# Exploring replacements in a minibinder against Enterocin A Immunity

The target is Enterocin A Immunity: MKNKKEFEEEFLSKVYNLILNENTLSDERVILVEFKNNISIDGKNFNKEVGILSEKIRVLAIKKYNQKECLSKEVGKLYNYISEKGLFKRELGRGIASIGIWM

The starting minibinder is: MSAKEKLLSALKKAASKSGKRKRRLFKLFISVVSKKGDDVYDSLLDYLQYVEKKLLSSGSGISKEDLDEIYDAFVKFLIYYGEEEEEEEEEE

All structures and binding effects described here are computed predictions, not laboratory measurements.

## A to V at position 10, Q to S at position 49, K to E at position 64

This mutant ranks far lower than the starting design and has no reliable pose. Originally, binder A10 rests against target Y65, while binder Q49 and K64 only graze the target. Valine may crowd the tyrosine, but its effect is not isolated.

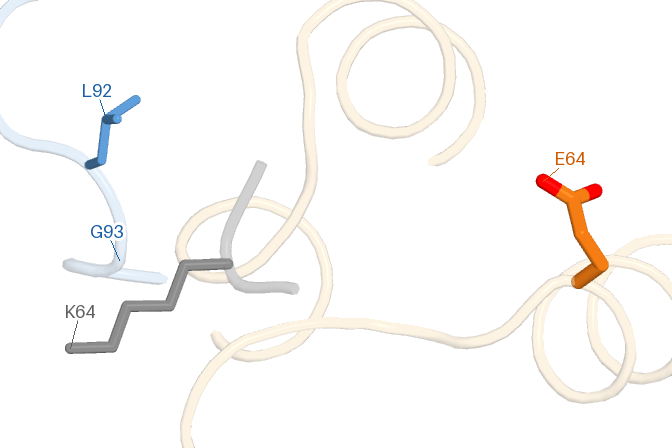
K to E at position 64 on the earlier pose, with the old side chain gray, the new orange, and target L92 and G93 blue. Each close-up shows one of several predicted models, with close polar atoms joined by dashes; only those that persist from model to model count as bonds in the text.

## K to R at position 64, D to N at position 72, L to V at position 78

The modelled interface deteriorates sharply, leaving the binder's placement uncertain. Binder D72 normally hydrogen-bonds to target Y79 and S83, and binder L78 meets target I62 and Y65. Neutral asparagine might accept those bonds less well.

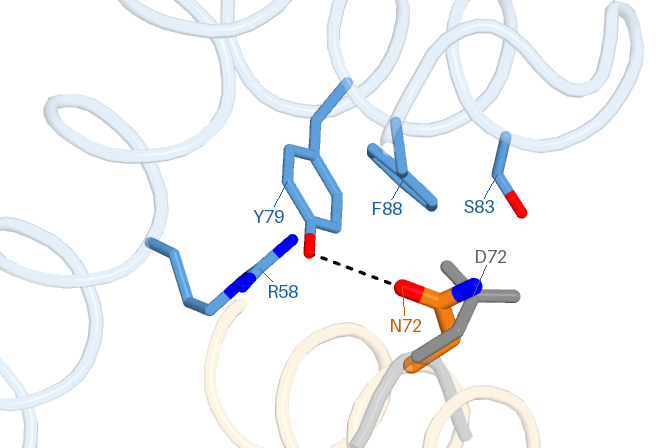
D to N at position 72, with target Y79, S83 and F88.

## L to A at position 45, L to Y at position 78

These replacements are predicted to impair binding severely, and no convincing complex forms. Both leucines touch target I62, from the binder's third and fourth helices. Shrinking one and enlarging the other plausibly spoils that hydrophobic fit.

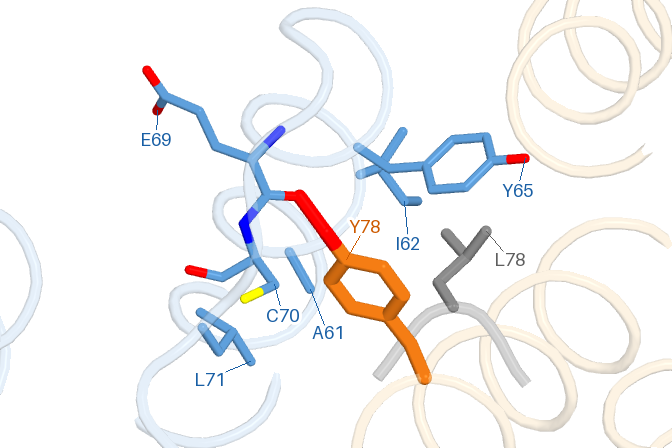
L to Y at position 78, near target I62 and Y65.

## I to E at position 79, E to M at position 83

The mutant ranks much lower, without a settled pose. Binder I79 nestles against target L71, G76 and Y79, a largely nonpolar patch where burying a charge is probably costly. The second replacement also alters the binder residue touching target K73.

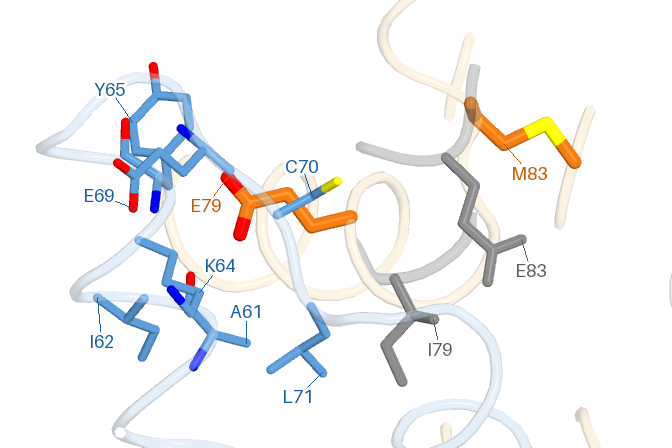
I to E at position 79 and E to M at position 83, near target C70 and L71.

## L to W at position 45, L to Y at position 78

Predicted binding is greatly impaired, and the binder cannot be placed reliably. Binder L45 normally fits against target V59, I62 and I96. Two bulky rings may not fit where the leucines sit.

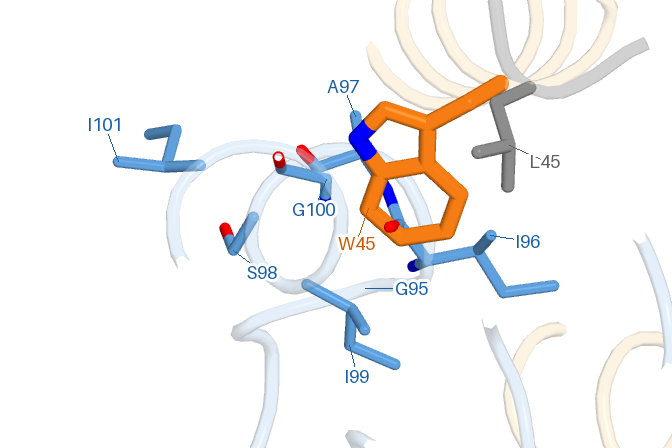
L to W at position 45 on the earlier pose, beside target G95 to I101.

## L to Y at position 78, E to K at position 83

This pair ranks far lower and yields no dependable pose. The new lysine could repel target K73. Every mutant with binder Y78 fares badly, suggesting limited room beside target I62 and Y65, though tyrosine is never tested alone.

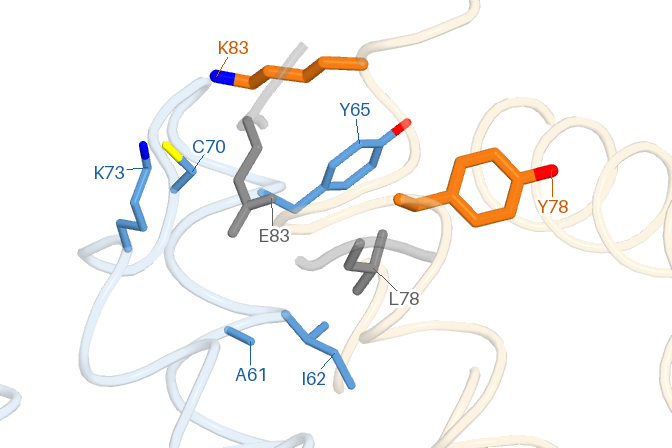
L to Y at position 78 and E to K at position 83, with target I62, Y65 and K73.

## L to Q at position 44, D to E at position 68, Y to I at position 71

The modelled interface deteriorates. Polar binder Q44 loses leucine's packing against target I62, Y65 and N66. Binder E68 lacks aspartate's salt bridge to target R58, and binder I71 merely brushes that arginine. The pose also shifts, obscuring the cause.

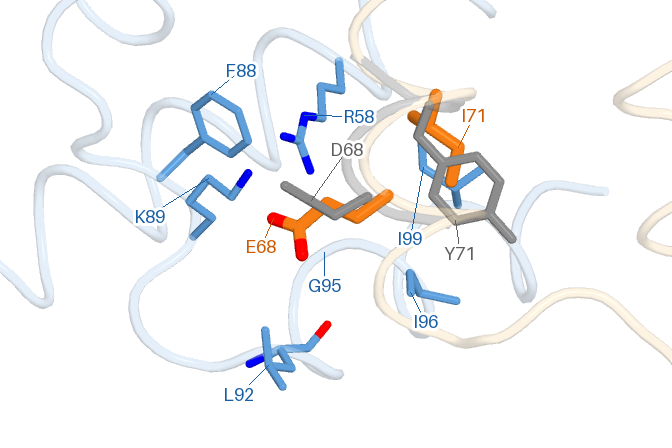
D to E at position 68 and Y to I at position 71, with target R58 and I96.

## K to M at position 76, Y to N at position 81

This mutant ranks lower. Binder M76 trades a hydrogen bond to target S83 for packing against target Y79 and N80, while binder N81 loses the aromatic contact with target Y65. New contacts from the binder's acidic tail apparently do not compensate.

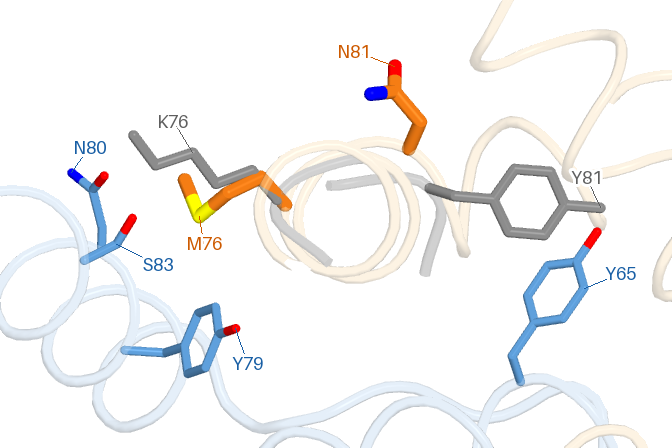
K to M at position 76 and Y to N at position 81, with target Y65, Y79, N80 and S83.

## E to T at position 52, D to Q at position 72, L to F at position 78

The modelled interface deteriorates badly, with no trustworthy pose, so the start remains the best design so far. Longer, uncharged glutamine may disrupt the hydrogen bonds to target Y79 and S83, and phenylalanine may crowd target Y65.

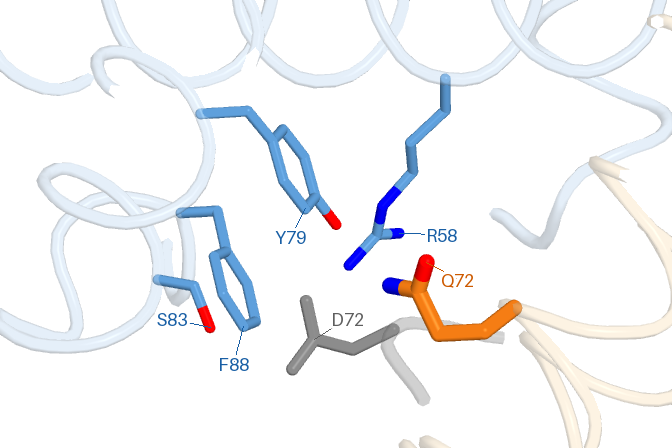
D to Q at position 72 on the earlier pose, with target Y79 and S83.

## K to L at position 64, L to V at position 78, G to K at position 82

Together these are predicted to improve binding, and all three carry forward. Compact binder V78 sits against target A61 and Y65. Where glycine offered no side chain, binder K82 hydrogen-bonds to the backbone of target K68 and lies along E69 and C70 in the same loop. Binder Y81 also bonds to that backbone, while binder L64 only skims target G93. A closer hold on the loop may explain the gain.

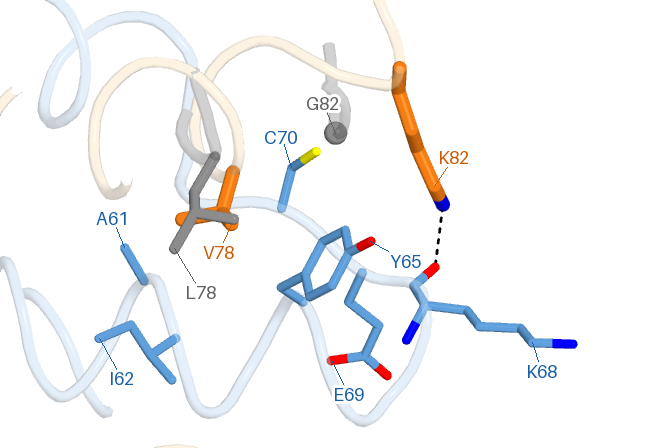
L to V at position 78 and G to K at position 82, with target A61, Y65, K68 and C70.

## E to D at position 52, E to K at position 65

Against the new best design so far, this mutant ranks far lower and lacks a credible pose. Binder E52 only grazes target A97 and S98, and binder E65 has no stable partner, so the contacts do not explain the result.

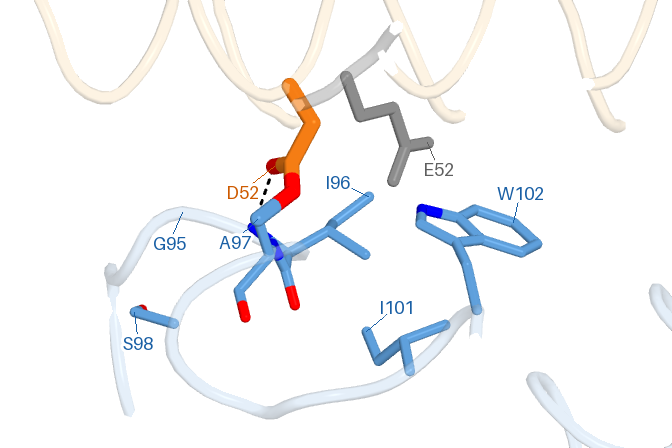
E to D at position 52, near target A97 and S98.

## K to W at position 53, F to I at position 77, I to V at position 79

The combination is predicted to impair binding heavily, leaving the pose unresolved. Beforehand, binder F77 leans on target Y65, and binder I79 on target A61, L71 and Y79. Smaller side chains may leave gaps, though tryptophan at the previously unengaged position 53 could also matter.

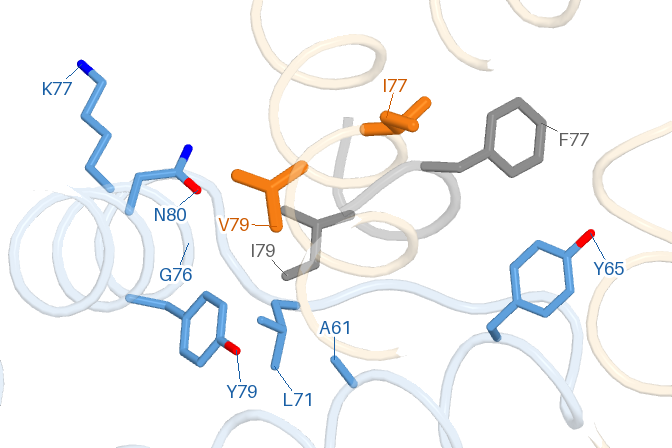
I to V at position 79 and F to I at position 77, with target Y65, L71 and Y79.

## Y to E at position 71, K to E at position 82

The mutant ranks much lower. Binder E71 exchanges packing against target R58 and I62 for salt bridges to target R58 and R90, while binder E82 loses the backbone bond to target K68. Added charge pairs seemingly cannot offset those losses.

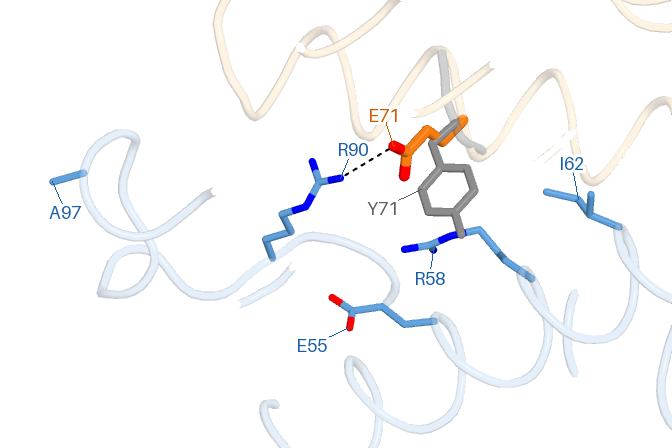
Y to E at position 71, with target R58, I62 and R90.

## L to I at position 44, L to Y at position 56

The modelled interface improves, and both replacements are kept. Binder I44 retains leucine's partners, target I62, Y65 and N66, while binder Y56 makes no lasting contact. The benefit may be indirect: binder L48 now reaches target I62, and binder K6 gains a backbone hydrogen bond to target Y65 while losing a bond to target N66.

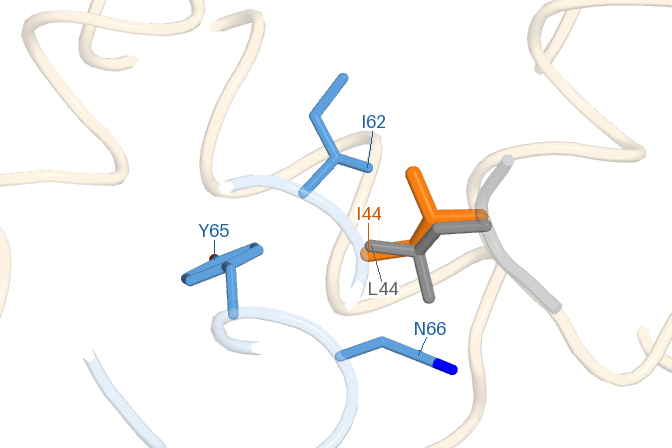
L to I at position 44, with target I62, Y65 and N66.

## S to Y at position 9, D to L at position 72, I to E at position 79

Predicted binding is severely impaired, and no clear pose emerges. Leucine's side chain cannot hydrogen-bond to target Y79 and S83, and glutamate brings charge beside target L71. Either mismatch could be responsible, as could added bulk near target Y65 from binder Y9.

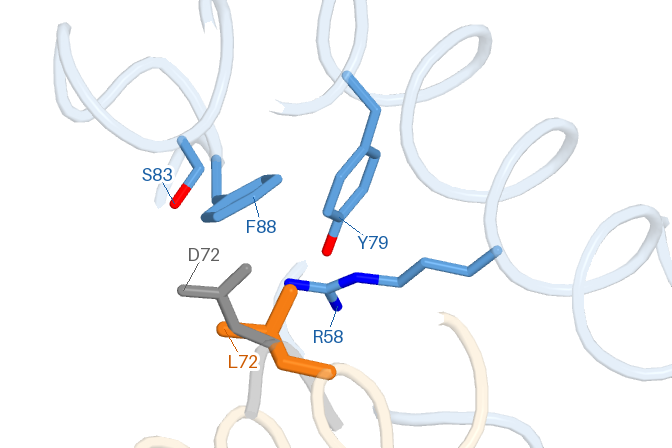
D to L at position 72 on the earlier pose, with target Y79 and S83.

## Q to I at position 49, I to D at position 79

This pair ranks far lower, with the binder's placement in doubt. Binder Q49 has no persistent contact to lose, so the likelier cause is an acid replacing the hydrophobic packing against target L71 and Y79.

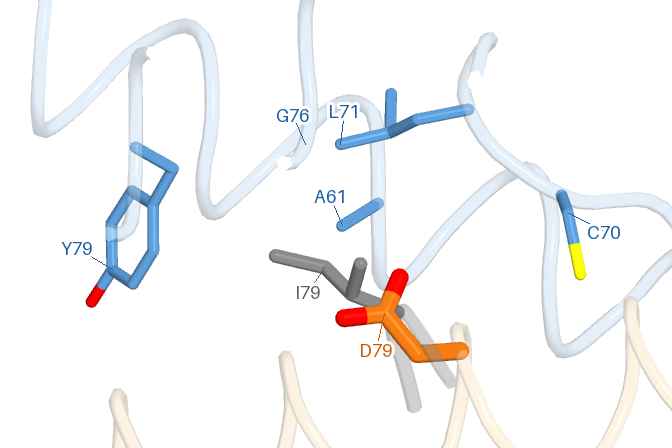
I to D at position 79 on the earlier pose, with target L71 and Y79.

## L to D at position 64, D to L at position 68, Y to E at position 71

The modelled interface deteriorates greatly, and no reliable pose remains. Leucine cannot keep binder D68's salt bridge to target R58. The acids also replace side chains that lie along the target stretch from G93 to I96, probably compounding the loss.

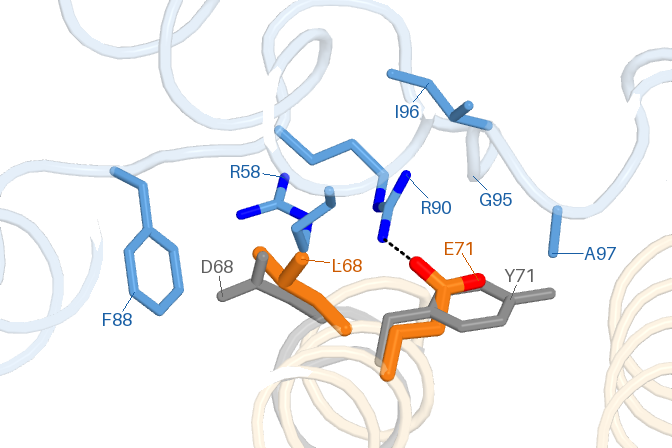
Y to E at position 71 and D to L at position 68, with target R58, F88 and I96.

## E to F at position 52, Y to I at position 71

This mutant ranks higher and becomes the best design so far. Binder F52 gives up glutamate's hydrogen bonds to the backbone of target I96 and A97 and settles against target W102 and M103. Binder I71 keeps contact with target R58 and also meets W102, as do binder L48 and K53.

A hydrophobic cradle for this tryptophan plausibly explains the gain. Binder I71 appeared earlier in a lower-ranking mutant, so its value may depend on the accompanying replacements.

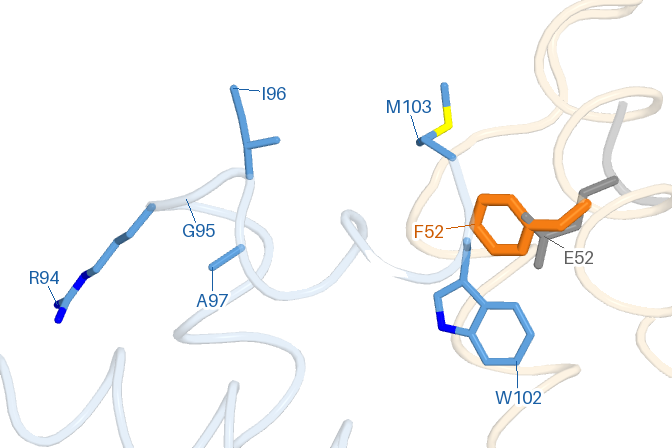
E to F at position 52, with target I96, A97, W102 and M103.

## Y to Q at position 41, K to L at position 54

These replacements are predicted to impair binding strongly and are not kept. Binder Q41 gains a backbone hydrogen bond to target Y65, while binder L54 stays unengaged. However, binder K6 loses its bonds to target Y65 and N66, and binder L48 leaves target I62. The new contact may come at the expense of more useful ones.

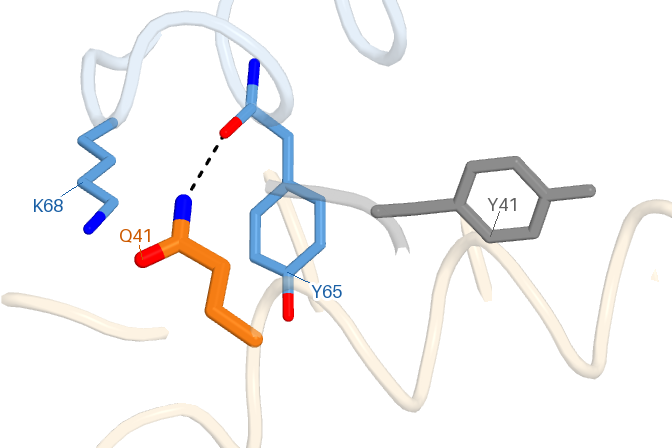
Y to Q at position 41, with the old binder laid onto the new pose, near target Y65 and K68.

## The final design

The best design overall is: MSAKEKLLSALKKAASKSGKRKRRLFKLFISVVSKKGDDVYDSILDYLQYVFKKLYSSGSGISLEDLDEIIDAFVKFVIYYKEEEEEEEEEE

It carries I44, F52, Y56, L64, I71, V78 and K82, ranks far higher than the start, and has a confidently predicted interface.

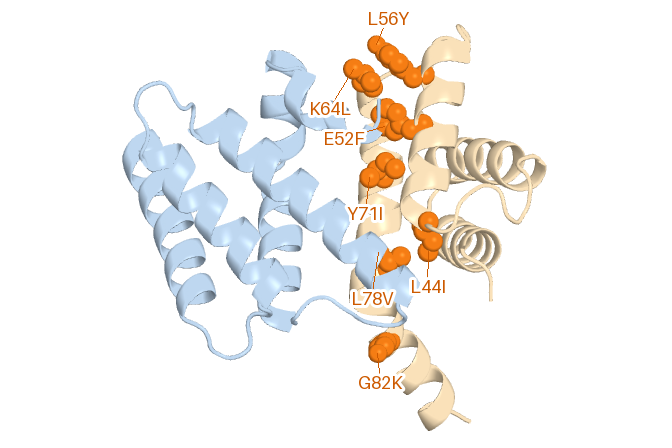
The final complex, with the target pale blue, the binder pale orange and the changed side chains as orange spheres.

## What this target wants from a binder

The predictions favor hydrophobic side chains around two target sites. Binder I44, L45, L48, F74, V75 and compact V78 cover the helix bearing target I62 and Y65, with binder I79 against target L71 and Y79. Aromatic F52 and aliphatic I71 of the binder help enclose target W102.

Polar anchors are favored alongside: aspartate at position 68 for target R58, aspartate at 72 and lysine at 76 for target S83, and tyrosine at 81 and lysine at 82 for the backbone of target K68. Binder K6 holds target Y65 and N66.

The predictions disfavor acids at binder positions 71 and 79, aromatic rings at 78, and loss of either anchoring aspartate. Because every mutant combines replacements, these preferences remain inferences.